A helical tryptophan, met by both a leucine and an arginine from the binder, is the landmark of this site. The target is an SRPBCC family protein from Bacillales, possibly just one domain of it, and the binder is a nanobody. All structures and outcomes here come from a prediction model, so real binding may differ.

Target: MKELGVYRFEEIIEVPIKDLFDYLNKDEHVLKWNSMIVENIYEGSEDDIGEGSIVTTVQKIDKKVYSFEAELIEYKPPYRATMKTKTKEGTSITRYRLTPVGNSTKLEVEASLIPSNWFYKILVKLTGWASKYVFDEQYKNFVTYVYEQENSIDEASNKNPQKEYMNS

Starting nanobody: EVQLQESGGGLVQAGGSLRLSCAASGSTSGIVVMGWYRQAPGKQREVVAVINLRGDAFYVDSVKGRFTISRDNAKNTVYLQMNSLKPEDTAVYYCNVVKLLPGFAEEWGKGTLVTVSS

A model of the two together, with the target as the first chain:
């Protein structure tokens, strides 16, 4: 079956490329901004991942728990990462591409599906207009998370306002 | 969690009509497609018709022109008007809803039996 585009996201985010790559891909961040992921299970440690690694991603959606095996088919930090996941509806592919823009980073996300049958191809076409709203919300949450982390770092290094409350 | 309540099945003579209804309740936010599947004895479950929030519909060829799917978005309810019924339409009809996430999440009804006699 032919690969069908499902979603595309592009935004310039005001953090350096190495930091943004970590926010996007490291579990200490991913599990906070992606509300559907409960845990990721690695064949070794997360620090040992590379091209060909299999990650079992456990996701909870509306009280149902799903488990998927995701293959990391491209892993070139801090520039690119691609995950391939087999599902009932087909093979899901998510591609991240990061490009430096001065002290900022351009993030491009492409999500696609190779349908398992002709009916899931029809479902992709019937839902294409709505996909943007669902995925836009997810990546807006990601961007919000990134800037919240950056602000927390700045506040901790510049001020220590909790000292006054602790002495009362 | 989504609860699906099907109704409208039963026994009907060939050439007759039935109207199936399925109401979705509970966590219905995010439902983008509703539809009907059927399973005849000894056969695999097959799609009959599906409809999205905008009213775009798909029908399997064997029911095209005889069946009409519609939905009431305010009630989260999908309908299947089945006309010119044939014995080959005899099956358990299942309501299905699809939620859109980074992928598809499907919920299924318990099914309603439609029997078409000659």
């Amino acid at each position: 079956m032919k690969e069908l585009g499902v979603y595309r996201f592009e935004e310039i985010i005001e953090v350096p490329i190495k930091d943004l790559f970590d926010y996007l891909n490291k579990d200490e961040h991913v599990l906070k901004w992606n509300s559907m992921i409960v845990e990721n299970i690695y064949e070794g440690s997360e620090d040992d991942i590379g091209e060909g690694s299999i990650v079992t991603t456990v996701q909870k959606i509306d009280k149902k728990v799903y488990s998927f095996e995701a293959e990391l088919i491209e892993y070139k930090p801090p520039y690119r990462a691609t995950m391939k996941t087999k599902t009932k509806e087909g093979t899901s592919i998510t591609r991240y591409r990061l490009t430096p823009v001065g002290n900022s980073t351009k993030l491009e996300v492409e999500a696609s599906l190779i349908p398992s049958n002709w009916f899931y191809k029809i479902l992709v076409k019937l839902t294409g207009w709505a996909s943007k709203y669902v995925f836009d919300e997810q990546y807006k949450n990601f961007v919000t998370y990134v800037y919240e982390q950056e602000n927390s770092i700045d506040e901790a290094s510049n001020k220590n306002p909790q000292k006054e409350y602790m002495n009362s | 969690e989504v609860q699906l309540q099907e109704s409208g099945g039963g026994l009907v003579q060939a050439g007759g009509s039935l109207r199936l209804s399925c109401a979705a309740s509970g966590s219905t936010s995010g439902i983008v497609v509703m539809g009907w599947y059927r399973q005849a004895p000894g056969k695999q479950r097959e799609v009959v018709a599906v409809i999205n929030l905008r009213g775009d519909a798909f029908y399997v060829d064997s029911v095209k022109g005889r069946f009409t799917i519609s939905r009431d978005n305010a009630k989260n309810t999908v309908y299947l008007q089945m006309n010119s019924l044939k014995p080959e339409d005899t099956a358990v009809y299942y309501c299905n809803v699809v939620k859109l996430l980074p992928g598809f999440a499907e919920e299924w009804g318990k099914g309603t039996l439609v029997t078409v006699s000659s």

Numbering runs sequentially along each chain, not by an antibody scheme. That tryptophan is the target's Trp129. The nanobody's framework and CDR2 cover the helical surface from Trp118 to Trp129, while CDR3 reaches both the helices and the neighboring strands and loops. Each step modifies the current lead, initially the starting nanobody.

The first step, Arg54Gln/Leu100Tyr, leaves predicted binding essentially unchanged. In CDR2, glutamine rests against the target's Trp129 as arginine did, suggesting that the charge is dispensable. In CDR3, tyrosine keeps target Ser131 and Val134 and trades Ala130 for Phe135. Neither swap is kept.

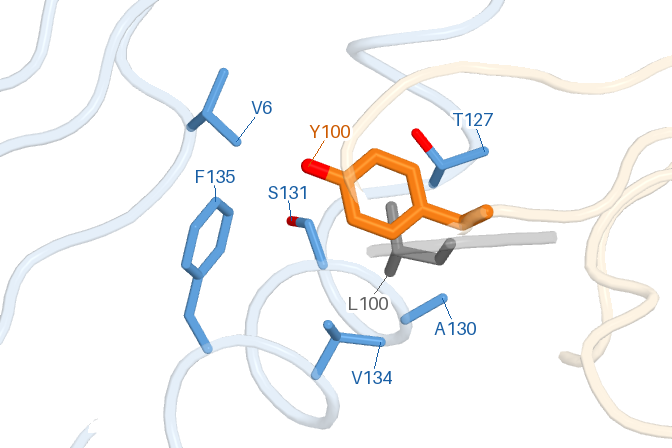
Leu100Tyr near target Ala130, Ser131, Val134 and Phe135, with the old side chain gray, the new one orange and target residues blue. Only one of the repeated predictions is pictured each time, with dashes for its possible hydrogen bonds; the text goes by what most predictions agree on, which may be fewer bonds.

With Leu100Trp/Phe104Val, predicted binding is sharply reduced, and the model cannot place the nanobody reliably. Phe104, also in CDR3, normally lies against target Glu89, Leu123, Val124 and Thr127. Valine may be too small to fill that space, or tryptophan too bulky at 100; the pair cannot tell us which.

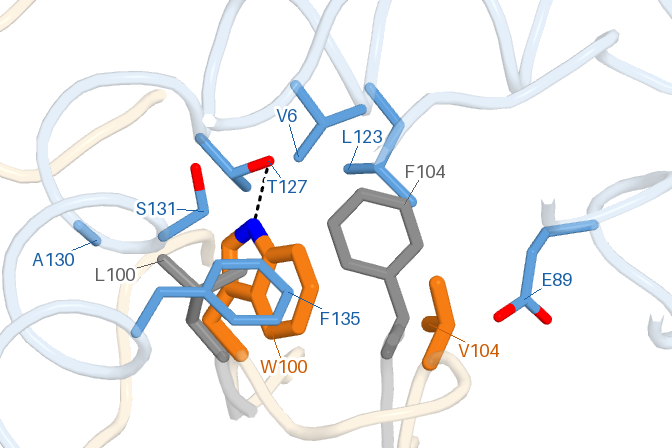
Leu100Trp/Phe104Val amid target Glu89, Leu123, Thr127, Ala130 and Ser131.

Asp56Ala makes no real difference in the prediction and is not adopted. This CDR2 position only grazes the target's Leu126 with either side chain, so the carboxylate seems to contribute little.

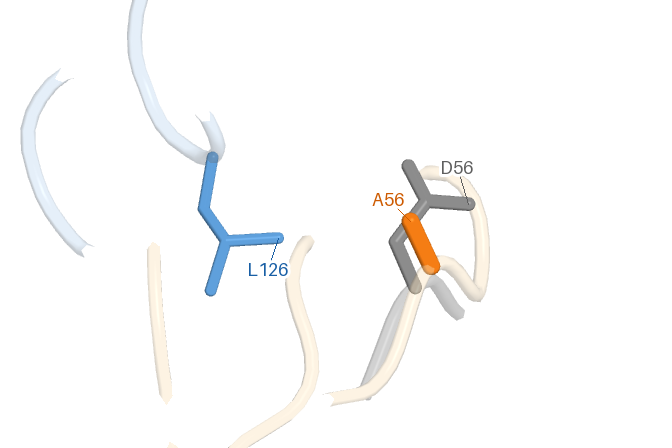
Asp56Ala beside target Leu126.

Phe104Tyr/Glu106Ala comes out far behind in the prediction, with no trustworthy binding arrangement. Glu106 in CDR3 forms a salt bridge with target Lys88 and a hydrogen bond to Tyr120, and alanine's methyl can do neither. The ring at 104 gains a hydroxyl at the same time, so the cause is still open.

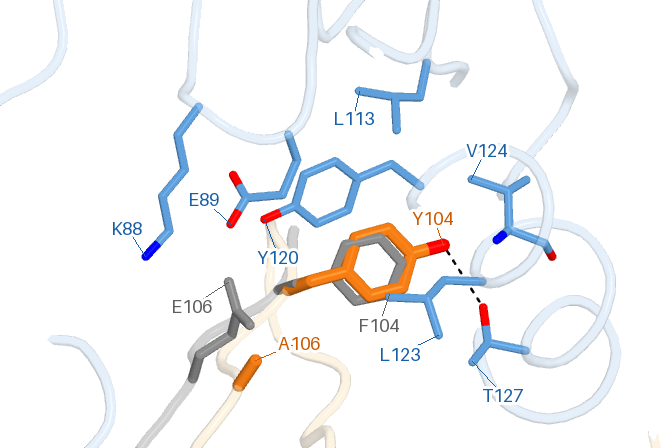
Phe104Tyr/Glu106Ala with target Lys88, Glu89, Tyr120 and Leu123.

Asn52Val/Phe104Leu is predicted to bind much more weakly, again without a dependable model of the complex. Asn52 in CDR2 hydrogen-bonds to the backbone of target Leu126, which valine's side chain cannot do, while leucine removes the flat aromatic face at 104. Either loss could matter.

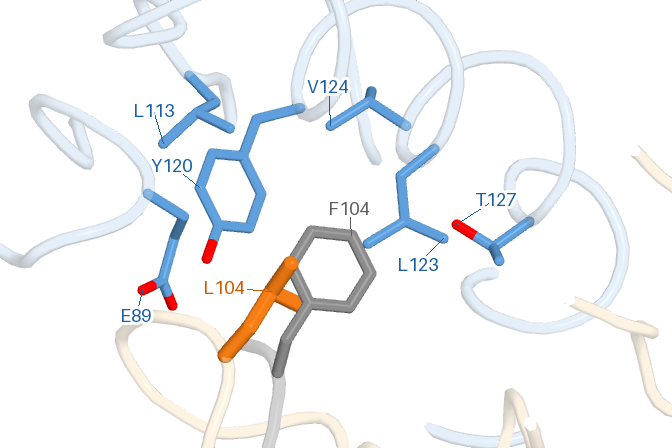
Phe104Leu among target Glu89, Tyr120, Leu123, Val124 and Thr127.

Arg54Tyr reduces predicted binding. Tyrosine still touches the target's Trp129, but the nanobody's Leu53 loses that residue. Its Val47 and Leu100 also lose target Trp118 and Ala130, respectively, although Val32 picks up Ala130. A rigid ring may sit less comfortably here than a flexible chain, disturbing its neighbors.

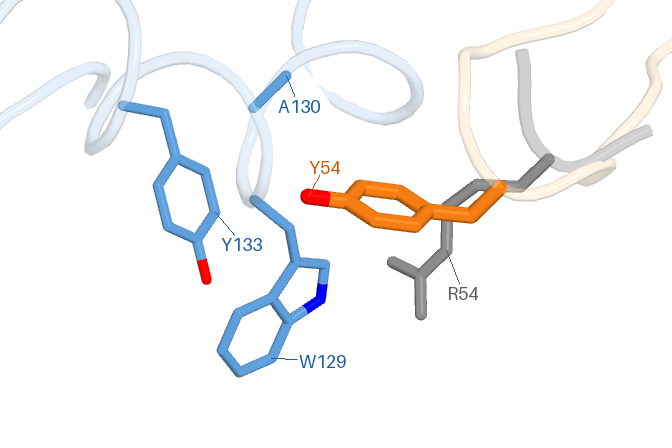
Arg54Tyr next to target Trp129, Ala130 and Tyr133.

Val98Ile/Pro102Gln improves predicted binding and becomes the current lead. Both positions are in CDR3. Val98 had no consistent contact, whereas isoleucine, one carbon larger, reaches the target's Leu123. Gln102 keeps proline's contact with target Met36, gives up Phe135 and hydrogen-bonds to Gln138. The backbone of the nanobody's Phe104 also gains a hydrogen bond to target Lys88. Added nonpolar contact and new polar bonds could both help, and neither swap is tested alone.

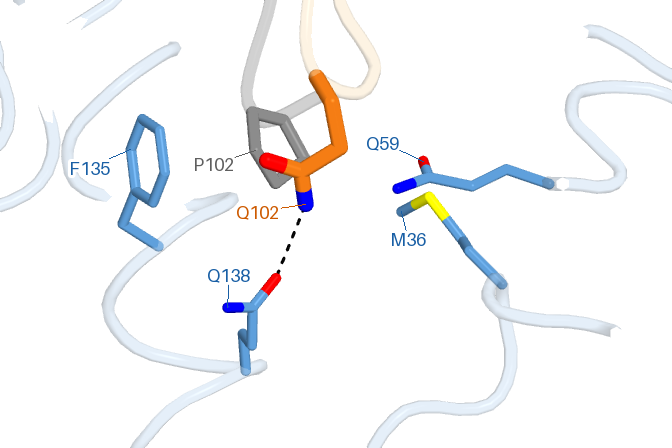
Pro102Gln with target Met36, Gln59, Phe135 and Gln138.

Asn52Met falls far behind in the prediction, leaving the nanobody's placement uncertain. Methionine is longer than asparagine and lacks the amide that bonds to the backbone of target Leu126. Since this swap stands alone, it points to a need for a compact polar group, and suggests that valine here could account for the earlier Asn52Val/Phe104Leu result.

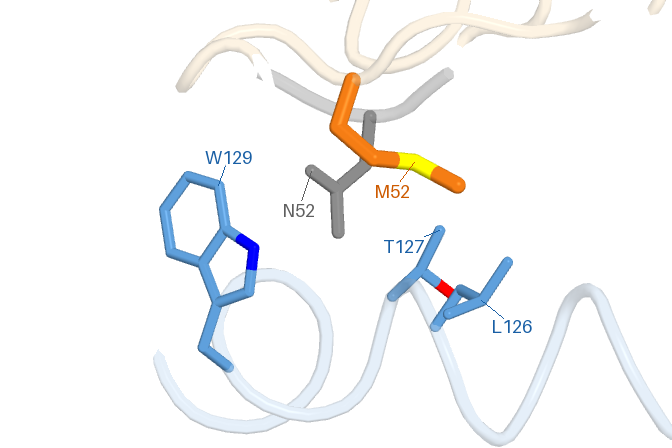
Asn52Met near target Leu126, Thr127 and Trp129.

For Val50Ile/Phe104Leu, the prediction is weaker binding. Ile50 in CDR2 keeps target Phe119 and adds Leu126. Leu104, however, loses target Val124 and Thr127 along with the backbone hydrogen bond to Lys88. The smaller side chain at 104 looks the likelier cause, though the pairing prevents certainty.

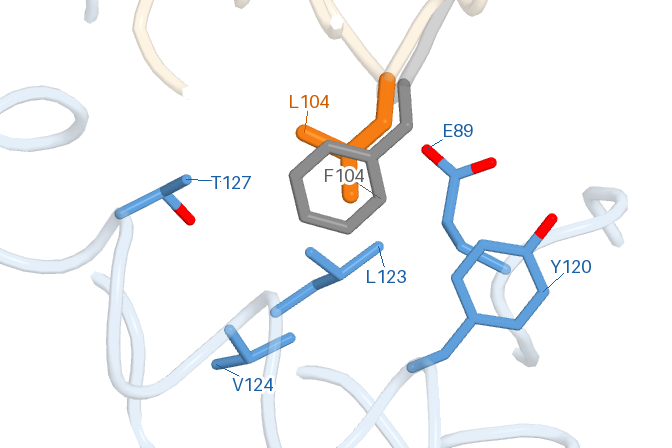
Phe104Leu facing target Glu89, Tyr120, Leu123, Val124 and Thr127.

Phe104Trp comes out about level in the prediction, so phenylalanine stays. The indole still covers target Glu89, Tyr120, Leu123 and Val124, but loses Thr127 and the backbone hydrogen bonds to Lys88 and Glu89. The nanobody's Gln102 also loses its bond to target Gln138. Perhaps the broader ring compensates.

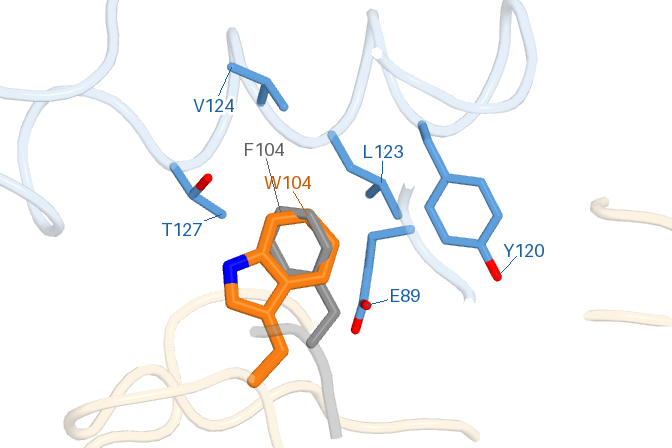
Phe104Trp against target Glu89, Tyr120, Leu123 and Val124.

Predicted binding is reduced by Glu106Ser. The salt bridge to target Lys88 and the hydrogen bond to Tyr120 both disappear, and serine merely brushes Glu89. Being polar is apparently not enough: this position seems to need glutamate's reach, its charge or both.

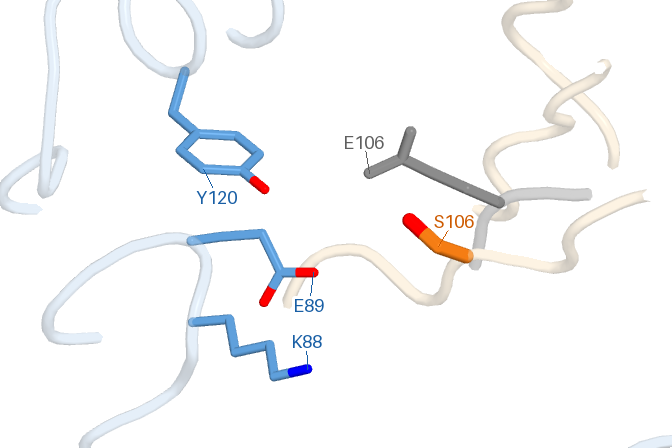
Glu106Ser with target Lys88, Glu89 and Tyr120.

Phe58Ile/Gly103Arg leaves predicted binding about where it was and is set aside. In CDR2, Ile58 keeps target Ile122 and exchanges Trp118 for Leu126. In CDR3, where glycine hardly met the target, arginine hydrogen-bonds to Gln59 and lies along Ile61, Phe68 and Thr87. The neighboring Phe104 loses its backbone bonds to target Lys88 and Glu89, so gains and losses may cancel.

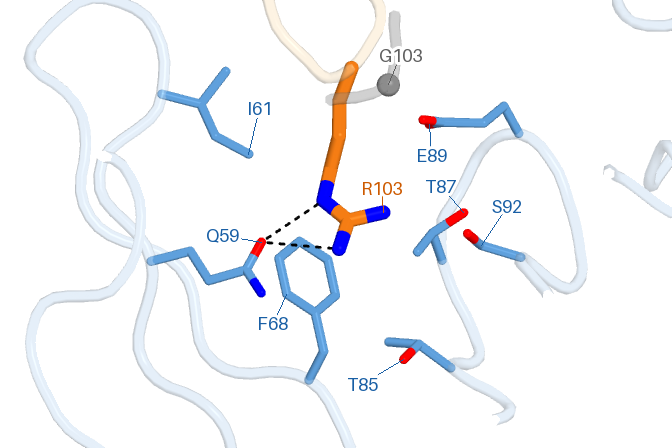
Gly103Arg among target Gln59, Ile61, Phe68 and Thr87.

Asp56Ile/Glu106Gln comes out behind in the prediction. Ile56 makes fuller contact with target Leu126, but Gln106 has no salt bridge to Lys88 and only skims Tyr120. The backbone bond from the nanobody's Phe104 to Lys88 goes too. Glutamine has glutamate's length, so together with the serine result this suggests that charge matters, although Ile56 may play a part.

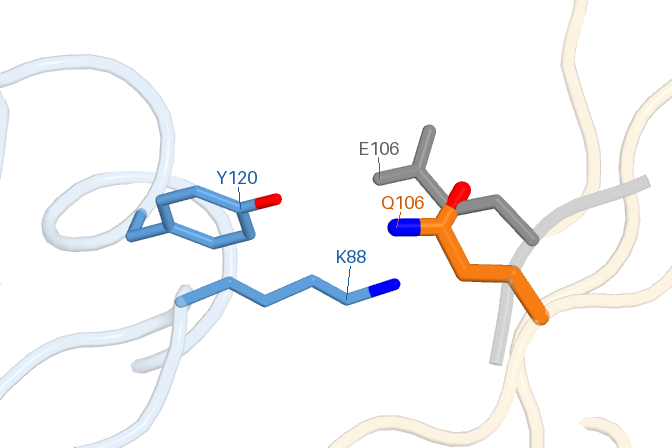
Glu106Gln near target Lys88 and Tyr120.

Leu101Phe is predicted to bind much more tightly and becomes the current lead, retaining Ile98 and Gln102. Leucine at this CDR3 position touched only target Ile61. Phenylalanine also reaches Met36, Tyr66 and Phe68, apparently filling a hydrophobic, aromatic patch on the strands that leucine left largely unused. Nearby, the nanobody's Lys99 gains target Ile61 and its Leu100 gains Thr127. Gln102 loses target Met36 and Gln138, evidently an affordable trade.

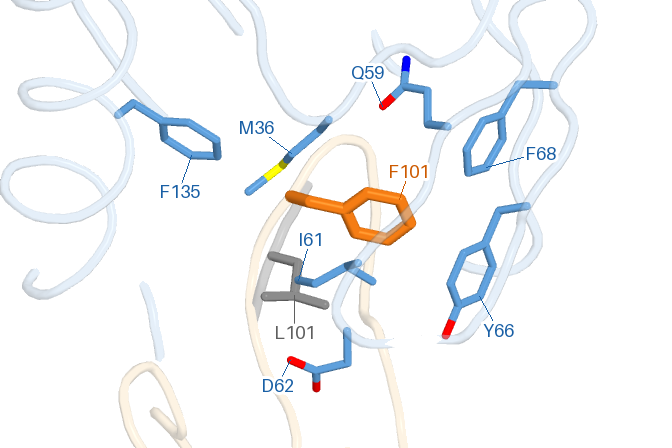
Leu101Phe with target Met36, Ile61, Tyr66 and Phe68.

Arg54Phe/Phe101Met greatly reduces predicted binding. Met101 retains only target Ile61, just as leucine did, so a flexible nonpolar chain seems a poor substitute for the ring. Phe54 touches target Trp129, but the nanobody's Leu53 loses that contact, as it did with tyrosine at 54. Both swaps plausibly contribute.

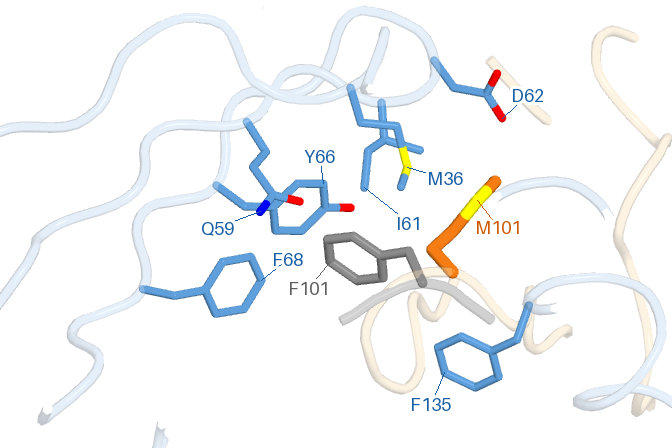
Phe101Met amid target Met36, Ile61, Tyr66 and Phe68.

With Phe104Tyr, predicted binding is effectively unchanged, and the current lead stands. The ring stays against target Glu89, Tyr120 and Leu123, while packing on Val124 gives way to a hydrogen bond with its backbone. The main chain at 104 also bonds to target Lys88. This tolerance suggests that alanine was the main problem in Phe104Tyr/Glu106Ala, though that pair was made on an earlier lead.

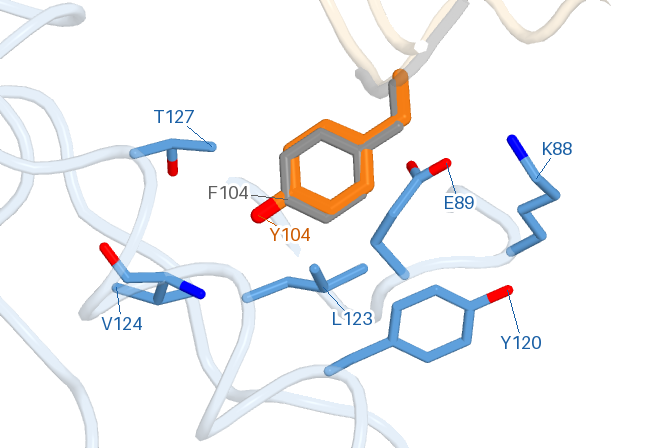
Phe104Tyr beside target Lys88, Glu89, Tyr120, Leu123 and Val124.

The best design overall carries Val98Ile/Leu101Phe/Pro102Gln. It has a confidently modelled interface and is predicted to bind much more tightly than the starting nanobody. Its Gln102 now rests on target Phe68 and hydrogen-bonds to Ser92.

Final nanobody: EVQLQESGGGLVQAGGSLRLSCAASGSTSGIVVMGWYRQAPGKQREVVAVINLRGDAFYVDSVKGRFTISRDNAKNTVYLQMNSLKPEDTAVYYCNVIKLFQGFAEEWGKGTLVTVSS

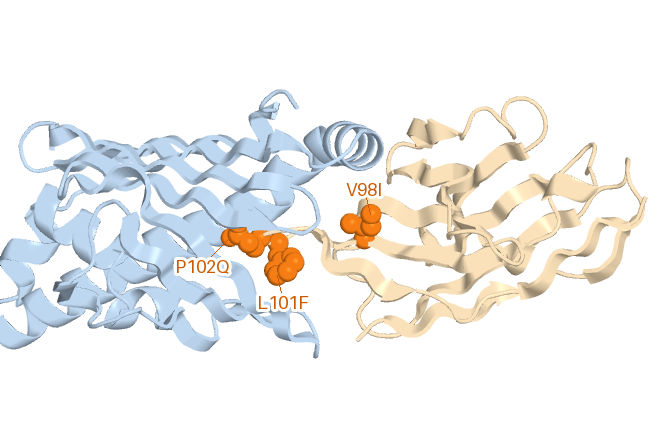
The whole final complex, with the target pale blue, the nanobody pale orange and side chains that differ from the start as orange spheres.

Against this target, the predictions favor aromatic side chains at two CDR3 positions. The clearest gain is phenylalanine at 101, against target Met36, Ile61, Tyr66 and Phe68. At 104, near target Tyr120 and Leu123, phenylalanine, tyrosine and tryptophan perform similarly, while every design with leucine or valine there falls behind, always alongside another swap.

The predictions also favor keeping the nanobody's Asn52 for the backbone of target Leu126, and its Glu106 for target Lys88. Ile98 and Gln102 are supported as a pair. The framework's Tyr37 and Val47, with Val50 and Phe58, provide nonpolar cover for target Phe119, and Lys99 and Glu107 pair with target Asp62 and Lys64, though no step isolates these contacts.

The changes to avoid, going by the predictions, are nonpolar residues at 52, neutral ones at 106, non-aromatic ones at 101 or 104, and rings at 54, where a flexible arginine or glutamine seems to suit target Trp129 better.